# Substitutions in a minibinder against a TrmB domain protein

The target was Transcription regulator TrmB N-terminal domain-containing protein.

Target sequence: MMEIKTWVIGKVDLNELKWDEFLELVFPRQPKMRECADKILNYIKDNPATMNEIIKEEGLVRGTAYDAFDVLRKFGLIYRKDKYSPLVISEQFSKALERLSKYWKNWVKEKVN

Starting binder sequence: SEEEAQAEVEAIREIFAAMAQQPVEENGFDEEVEETMFVDAYAMGLAINAETGSVDARDEFISAAEEEIERLKNQ

Backbone model:
């Protein structure tokens, strides 16, 4: 029986996107960072918290956790005002997808000159 | 196919460059503009990955977008 992991290398159906498939898109080929990211996101979904609190409570490896944090921030999935402030879930990612959609819709309506 | 994926990457790269230039012209390059550019670049890279099935195409696009962000930062 083939392992499920070998099946994730193809195209992803965004209409039926599962959580683990979403995280694979965010952290391809990086399972340790995906595990940290999963724990970070689920923790702060209910309670904003600092990175130190999350690392302590979830038993995360500090280096891997901060690597995951950096990627999550660049994707606009989390936000932190400064290093002493709690992390919160961010909607910047969804806003970025909206900007792309609006750009293309407007381009189609306008004549290119 | 790999040819279709490359063409799609090039089209999205052009869209990113166009979207990035306007905020810099209007607001200058600051921390908020830079963060928005990274989020846009990474969102586009994810879309490329999902559409093409290619992590390499995703990584290539993100790398090129990060180079463009650095160029705008230093101009």
């Amino acid at each position: 029986m083939m392992e499920i992991k070998t099946w994730v290398i193809g195209k992803v159906d965004l209409n039926e996107l599962k959580w683990d498939e979403f995280l694979e898109l965010v952290f391809p080929r990086q399972p340790k960072m995906r595990e940290c990211a999963d724990k970070i996101l689920n923790y702060i979904k209910d309670n904003p918290a600092t990175m130190n609190e999350i690392i302590k409570e979830e038993g995360l490896v500090r280096g891997t956790a901060y690597d995951a944090f950096d990627v999550l921030r660049k994707f606009g999935l989390i936000y932190r005002k400064d290093k002493y402030s709690p992390l919160v879930i961010s909607e910047q990612f969804s806003k970025a997808l909206e900007r792309l959609s609006k750009y293309w819709k407007n381009w189609v309506k306008e004549k290119v000159n | 196919s790999e040819e279709e994926a490359q063409a799609e990457v090039e089209a999205i790269r052009e869209i990113f460059a166009a979207m990035a230039q306007q905020p810099v012209e209007e607001n200058g390059f600051d921390e908020e503009v830079e963060e928005t550019m990274f989020v846009d670049a990474y969102a586009m890279g994810l879309a490329i990955n999902a559409e093409t099935g290619s992590v390499d195409a995703r990584d290539e696009f993100i790398s090129a977008a990060e180079e463009e962000i650095e160029r705008l930062k230093n101009q």

All structures and effects on binding described here were predicted by computation, and none was measured.

## Round 1: A47L

A47, in the binder's second helix, had no steady contact with the target. Replacing it with leucine was predicted to be helpful, and the substitution was kept. L47 rested against target L97, suggesting that the longer side chain reached a hydrophobic surface that alanine could not.

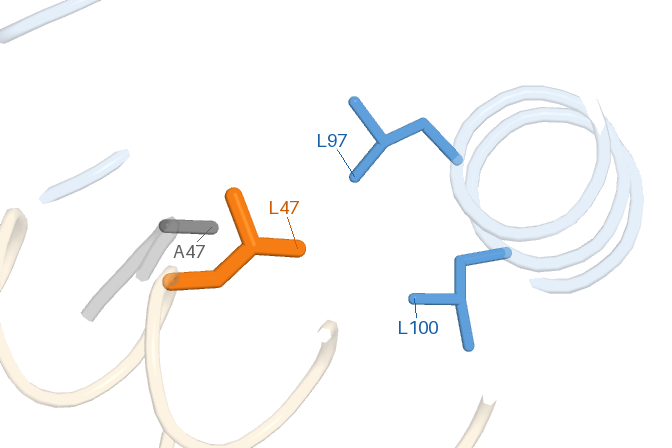
A47L near target L97 and L100, with the old side chain in gray, the new one in orange and target residues in blue. The close-ups each come from a single predicted structure, whose polar contacts are dashed; some don't hold up in repeat predictions, and the text doesn't count them.

## Round 2: M44D

M44D put aspartate in place of a helix 2 methionine that lay against target L100. Predicted affinity was far lower, so methionine stayed. The variant could not be placed reliably on the target. The likely cost was trading a hydrophobic contact for a charge that is hard to bury.

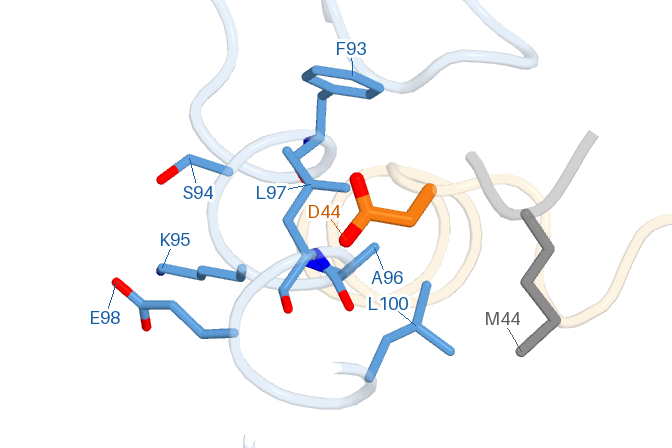
M44D laid onto the earlier design's pose, near target F93, A96, L97 and L100.

## Round 3: E51A

Binder E51, a helix 2 residue without a steady target partner, became alanine. The change was predicted to be harmless but brought no gain, and it was not kept. A51 grazed target K11, while binder I15 lost its contact with target W104. The glutamate side chain apparently contributed little.

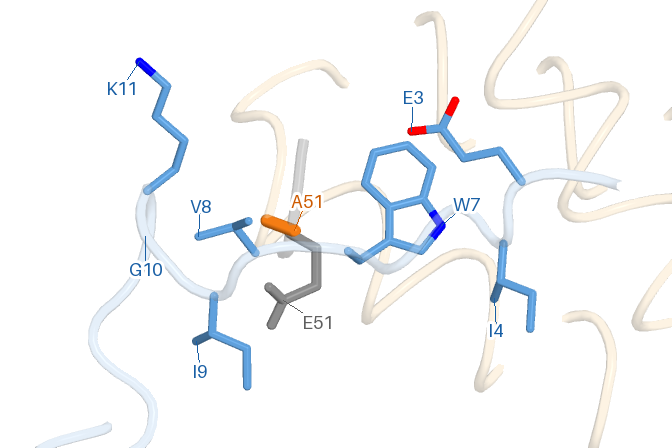
E51A beside target W7, G10 and K11.

## Round 4: E8V, N49W and V55Y

This round changed all three binder helices, with E8V in the first, N49W in the second and V55Y in the third. E8 had no steady contact, N49 touched target L25, and V55 met target P28 and R29. The combination was far inferior by the score and was dropped. No dependable binding arrangement emerged. The two large rings may have crowded the interface, but no single substitution could be blamed.

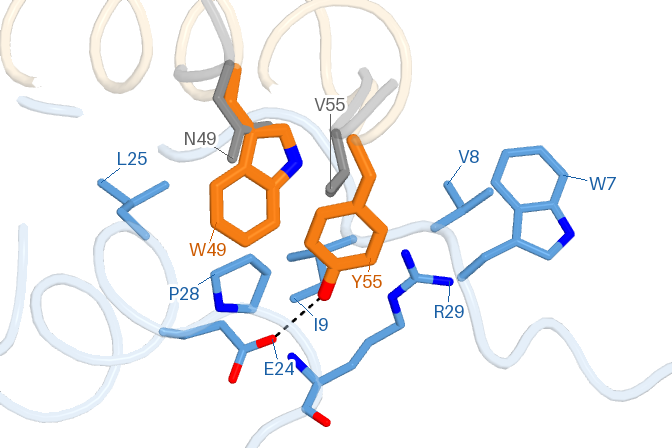
V55Y and N49W with target W7, L25, P28 and R29.

## Round 5: Y42T

Y42T exchanged a helix 2 tyrosine, which leaned on target K74 and F75, for threonine. It was expected to reduce affinity sharply and was discarded. The modelled complex was too uncertain to show contacts, but a short, branched side chain probably could not cover the lysine chain and phenylalanine ring as tyrosine had.

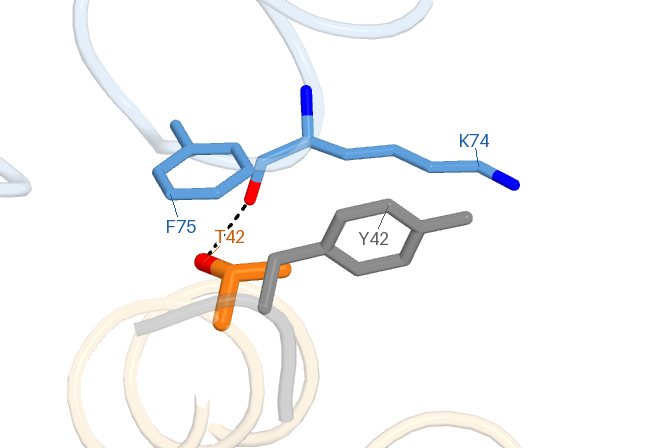
Y42T next to target K74 and F75.

## Round 6: S1Y, D40W and E66Q

S1Y, D40W and E66Q were made together. S1, at the binder's N-terminus, had no steady contact, D40 in helix 2 formed a salt bridge with target R99, and E66 in helix 3 brushed target K74. The set was predicted to be very harmful and was not retained. It gave no reliable complex. Losing the salt bridge was a plausible cause, although this round did not isolate it.

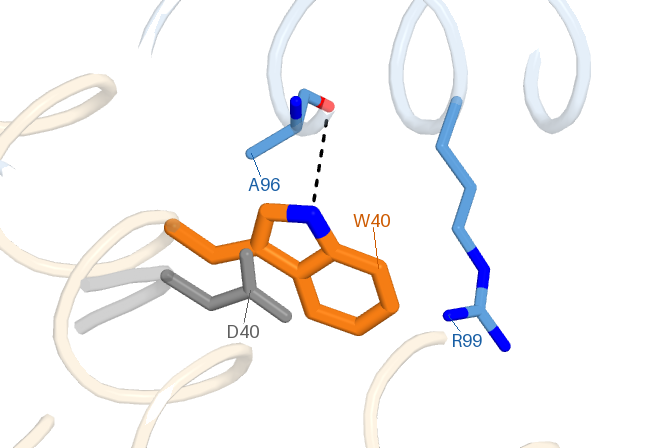
D40W near target A96 and R99.

## Round 7: F38Q

F38 in binder helix 2 made only glancing contact with target K74. With glutamine there, predicted affinity was higher, and F38Q joined A47L in the best design so far. Q38 settled more fully against K74. A flexible polar side chain may have suited this charged neighbour better than a rigid hydrophobic ring.

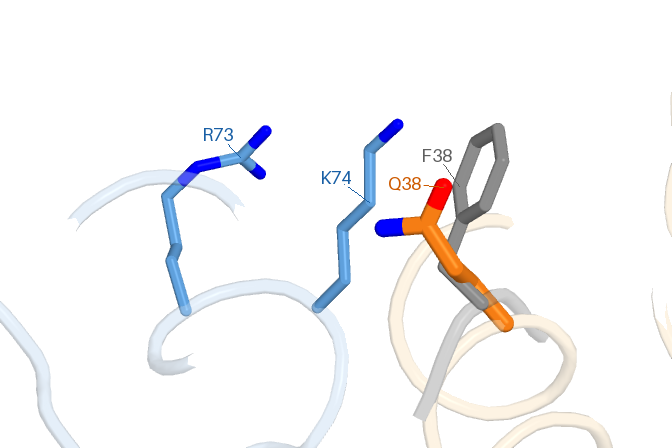
F38Q alongside target R73 and K74.

## Round 8: G53A

G53A added a methyl group in the loop between binder helices 2 and 3, where glycine lightly touched target G10 and K11. The variant was far inferior by the score, and glycine remained. With no trustworthy pose, contacts could not explain the result. The loop may have needed backbone angles that favor glycine, or lacked room for a side chain.

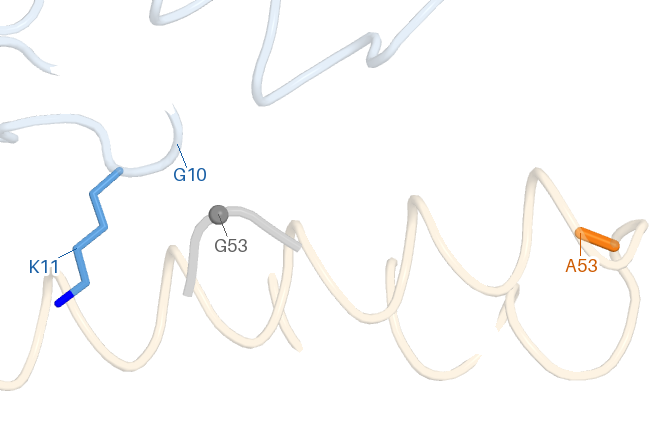
G53A laid onto the earlier design's pose, beside target G10 and K11.

## Round 9: L46F

Binder L46, which sat in helix 2 against target L25, F75 and F93, was changed to phenylalanine. Predicted affinity was about the same, so leucine was retained. F46 kept those partners and also reached target F22 and V26. The hydrophobic patch seemed to have room for a ring, but wider contact did not by itself improve the design.

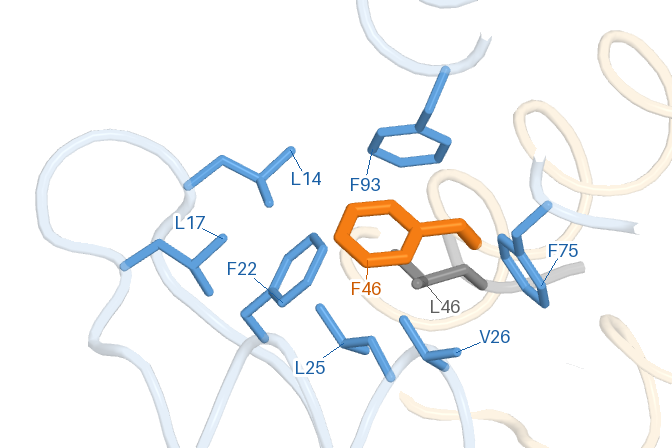
L46F among target F22, L25, V26, F75 and F93.

## Round 10: V39R

V39R introduced arginine where a helix 2 valine touched target F75, G76 and Q92. The substitution was predicted to be harmful and was set aside. R39 still met G76 and Q92, but it lost F75 and lay close to target R99. Poorer hydrophobic packing and repulsion between positive charges probably both mattered.

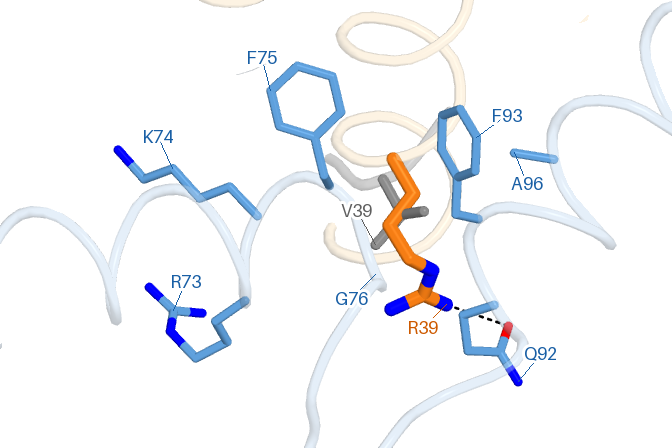
V39R with target F75, G76 and Q92.

## Round 11: E51S

In the best design so far, binder E51 made a backbone hydrogen bond with target K11. Serine in its place was neutral by the score and was not adopted. S51 had no steady contact. Elsewhere, binder T36 gained contact with target R99, and binder I15 lost target W104. As with alanine, the result suggested that this side chain mattered little.

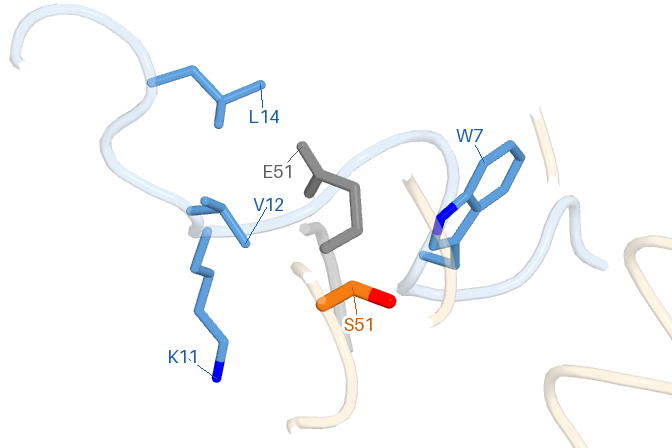
E51S near target W7, K11, V12 and L14.

## Round 12: D40F

D40F replaced only the binder aspartate that paired with target R99. Predicted affinity was much lower, and aspartate stayed. The variant had no well-defined position on the target. Both aromatic replacements tried here removed the negative charge and added bulk, so the lost salt bridge was a likely cause, with crowding also possible.

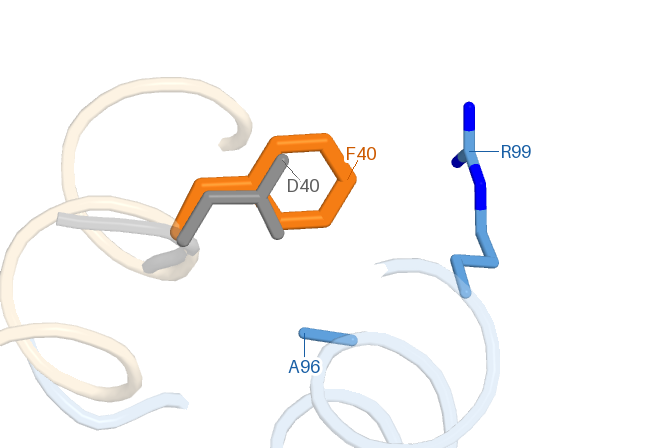
D40F beside target A96 and R99.

## Round 13: I12M

I12 in binder helix 1, which lacked a steady target contact, became methionine. This was expected to enhance affinity, and I12M was carried forward with A47L and F38Q. M12 just reached target L100, and binder T36 came against target R99. The longer, unbranched chain may have improved the fit, though such light contact explained the gain only in part.

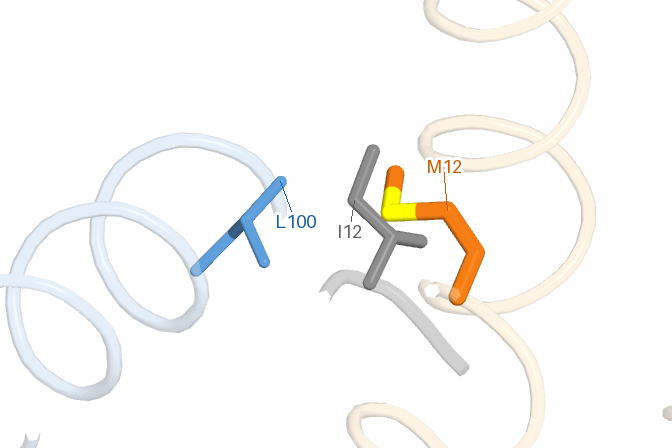
I12M near target L100.

## Round 14: R58I

R58 in binder helix 3 hydrogen-bonded to the backbone of target L25 and V26 and lay against target P28. Isoleucine at this position was predicted to be very harmful and was rejected. I58 only skimmed P28, and a new hydrogen bond from binder N49 to the L25 backbone did not compensate. Arginine's reach and hydrogen-bond donors were probably what the site needed.

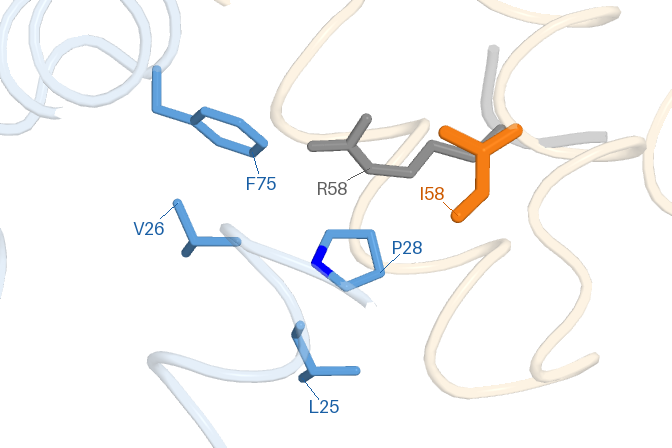
R58I with target L25, V26, P28 and F75.

## Round 15: V55E

V55E placed glutamate at the helix 3 position that contacted target P28 and R29. The variant was inferior by the score, so valine was kept. E55 preserved both contacts and added a salt bridge with R29, so the contacts did not explain the decline. Partly removing the carboxylate from water may have cost more than the pairing returned.

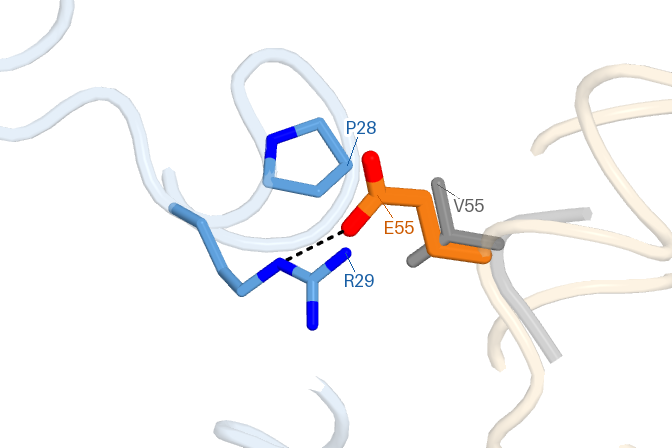
V55E next to target P28 and R29.

## Round 16: R58Y

Binder R58, which touched target P28 and bonded to the backbone of target L25 and V26, was this time changed to tyrosine. Predicted affinity was lower, and arginine remained. Y58 lay against target P28 and F75 without those hydrogen bonds. Binder N49 again bonded to the L25 backbone, while binder L47 lost target L97. Packing by the ring may explain why the loss was milder than with isoleucine.

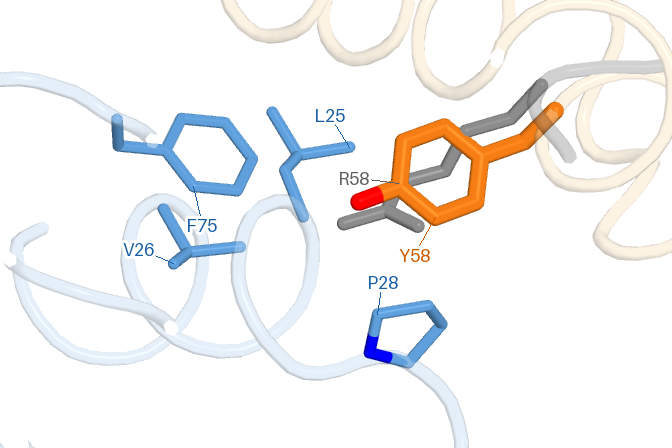
R58Y among target L25, V26, P28 and F75.

## Round 17: E8M, E35S and L46F

E8M in binder helix 1 was combined with E35S and L46F in helix 2. Neither glutamate had a steady contact, while L46 touched target L25, F75 and F93. The variant was superior by the score to the best design so far, and all three substitutions were kept.

M8 lay against target W7, S35 grazed target Q92, and F46 again added target F22 and V26. Binder D56 regained the salt bridge with target R29 seen in the starting design. Because L46F alone had been neutral earlier, the gain may have come from the other substitutions or from the combination.

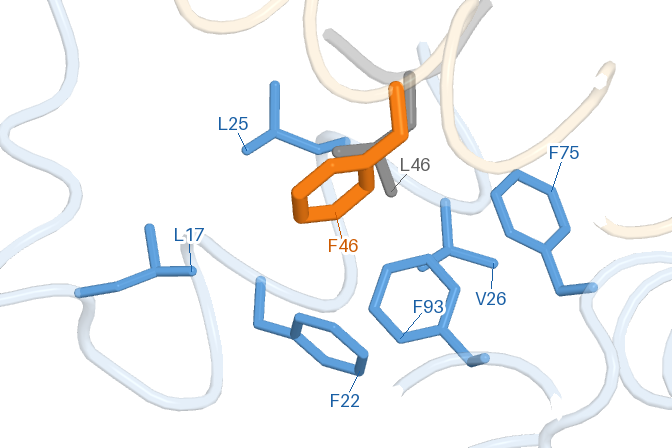
L46F surrounded by target L17, F22, L25, V26, F75 and F93.

## The final design

The best design overall came from round 17 and carried E8M, I12M, E35S, F38Q, L46F and A47L. Its predicted affinity was far higher than that of the starting design, and its interface was modelled with confidence.

Final binder sequence: SEEEAQAMVEAMREIFAAMAQQPVEENGFDEEVESTMQVDAYAMGFLINAETGSVDARDEFISAAEEEIERLKNQ

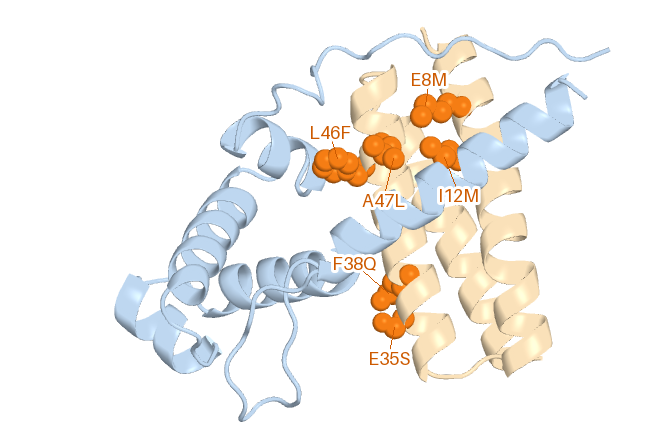
The whole final complex, with the target in pale blue, the binder in pale orange and side chains that differ from the start as orange spheres.

## What this target wants from a binder

The predictions favored a largely hydrophobic face on binder helix 2: V39 and the aromatic Y42 against target F75, M44 against target L100, and L47 reaching target L97 and L100. Either leucine or phenylalanine suited position 46, facing target L25, F75 and F93. Helix 1 extended this surface in the final design, with M8 on target W7, M12 on target L100, and I15 on target W104 and W107.

Around that core, the predictions favored particular polar side chains on the binder: aspartate at 40 to pair with target R99, arginine at 58 to bond to the backbone of target L25 and V26, and glutamine at 38 beside target K74. Position 51 tolerated both alanine and serine.

They argued against a charge at binder positions 39, 44 or 55, at least of the kinds tried, even when it made a salt bridge. They also disfavored shrinking Y42, adding a side chain at G53, and trading D40 or R58 for an aromatic or hydrophobic residue.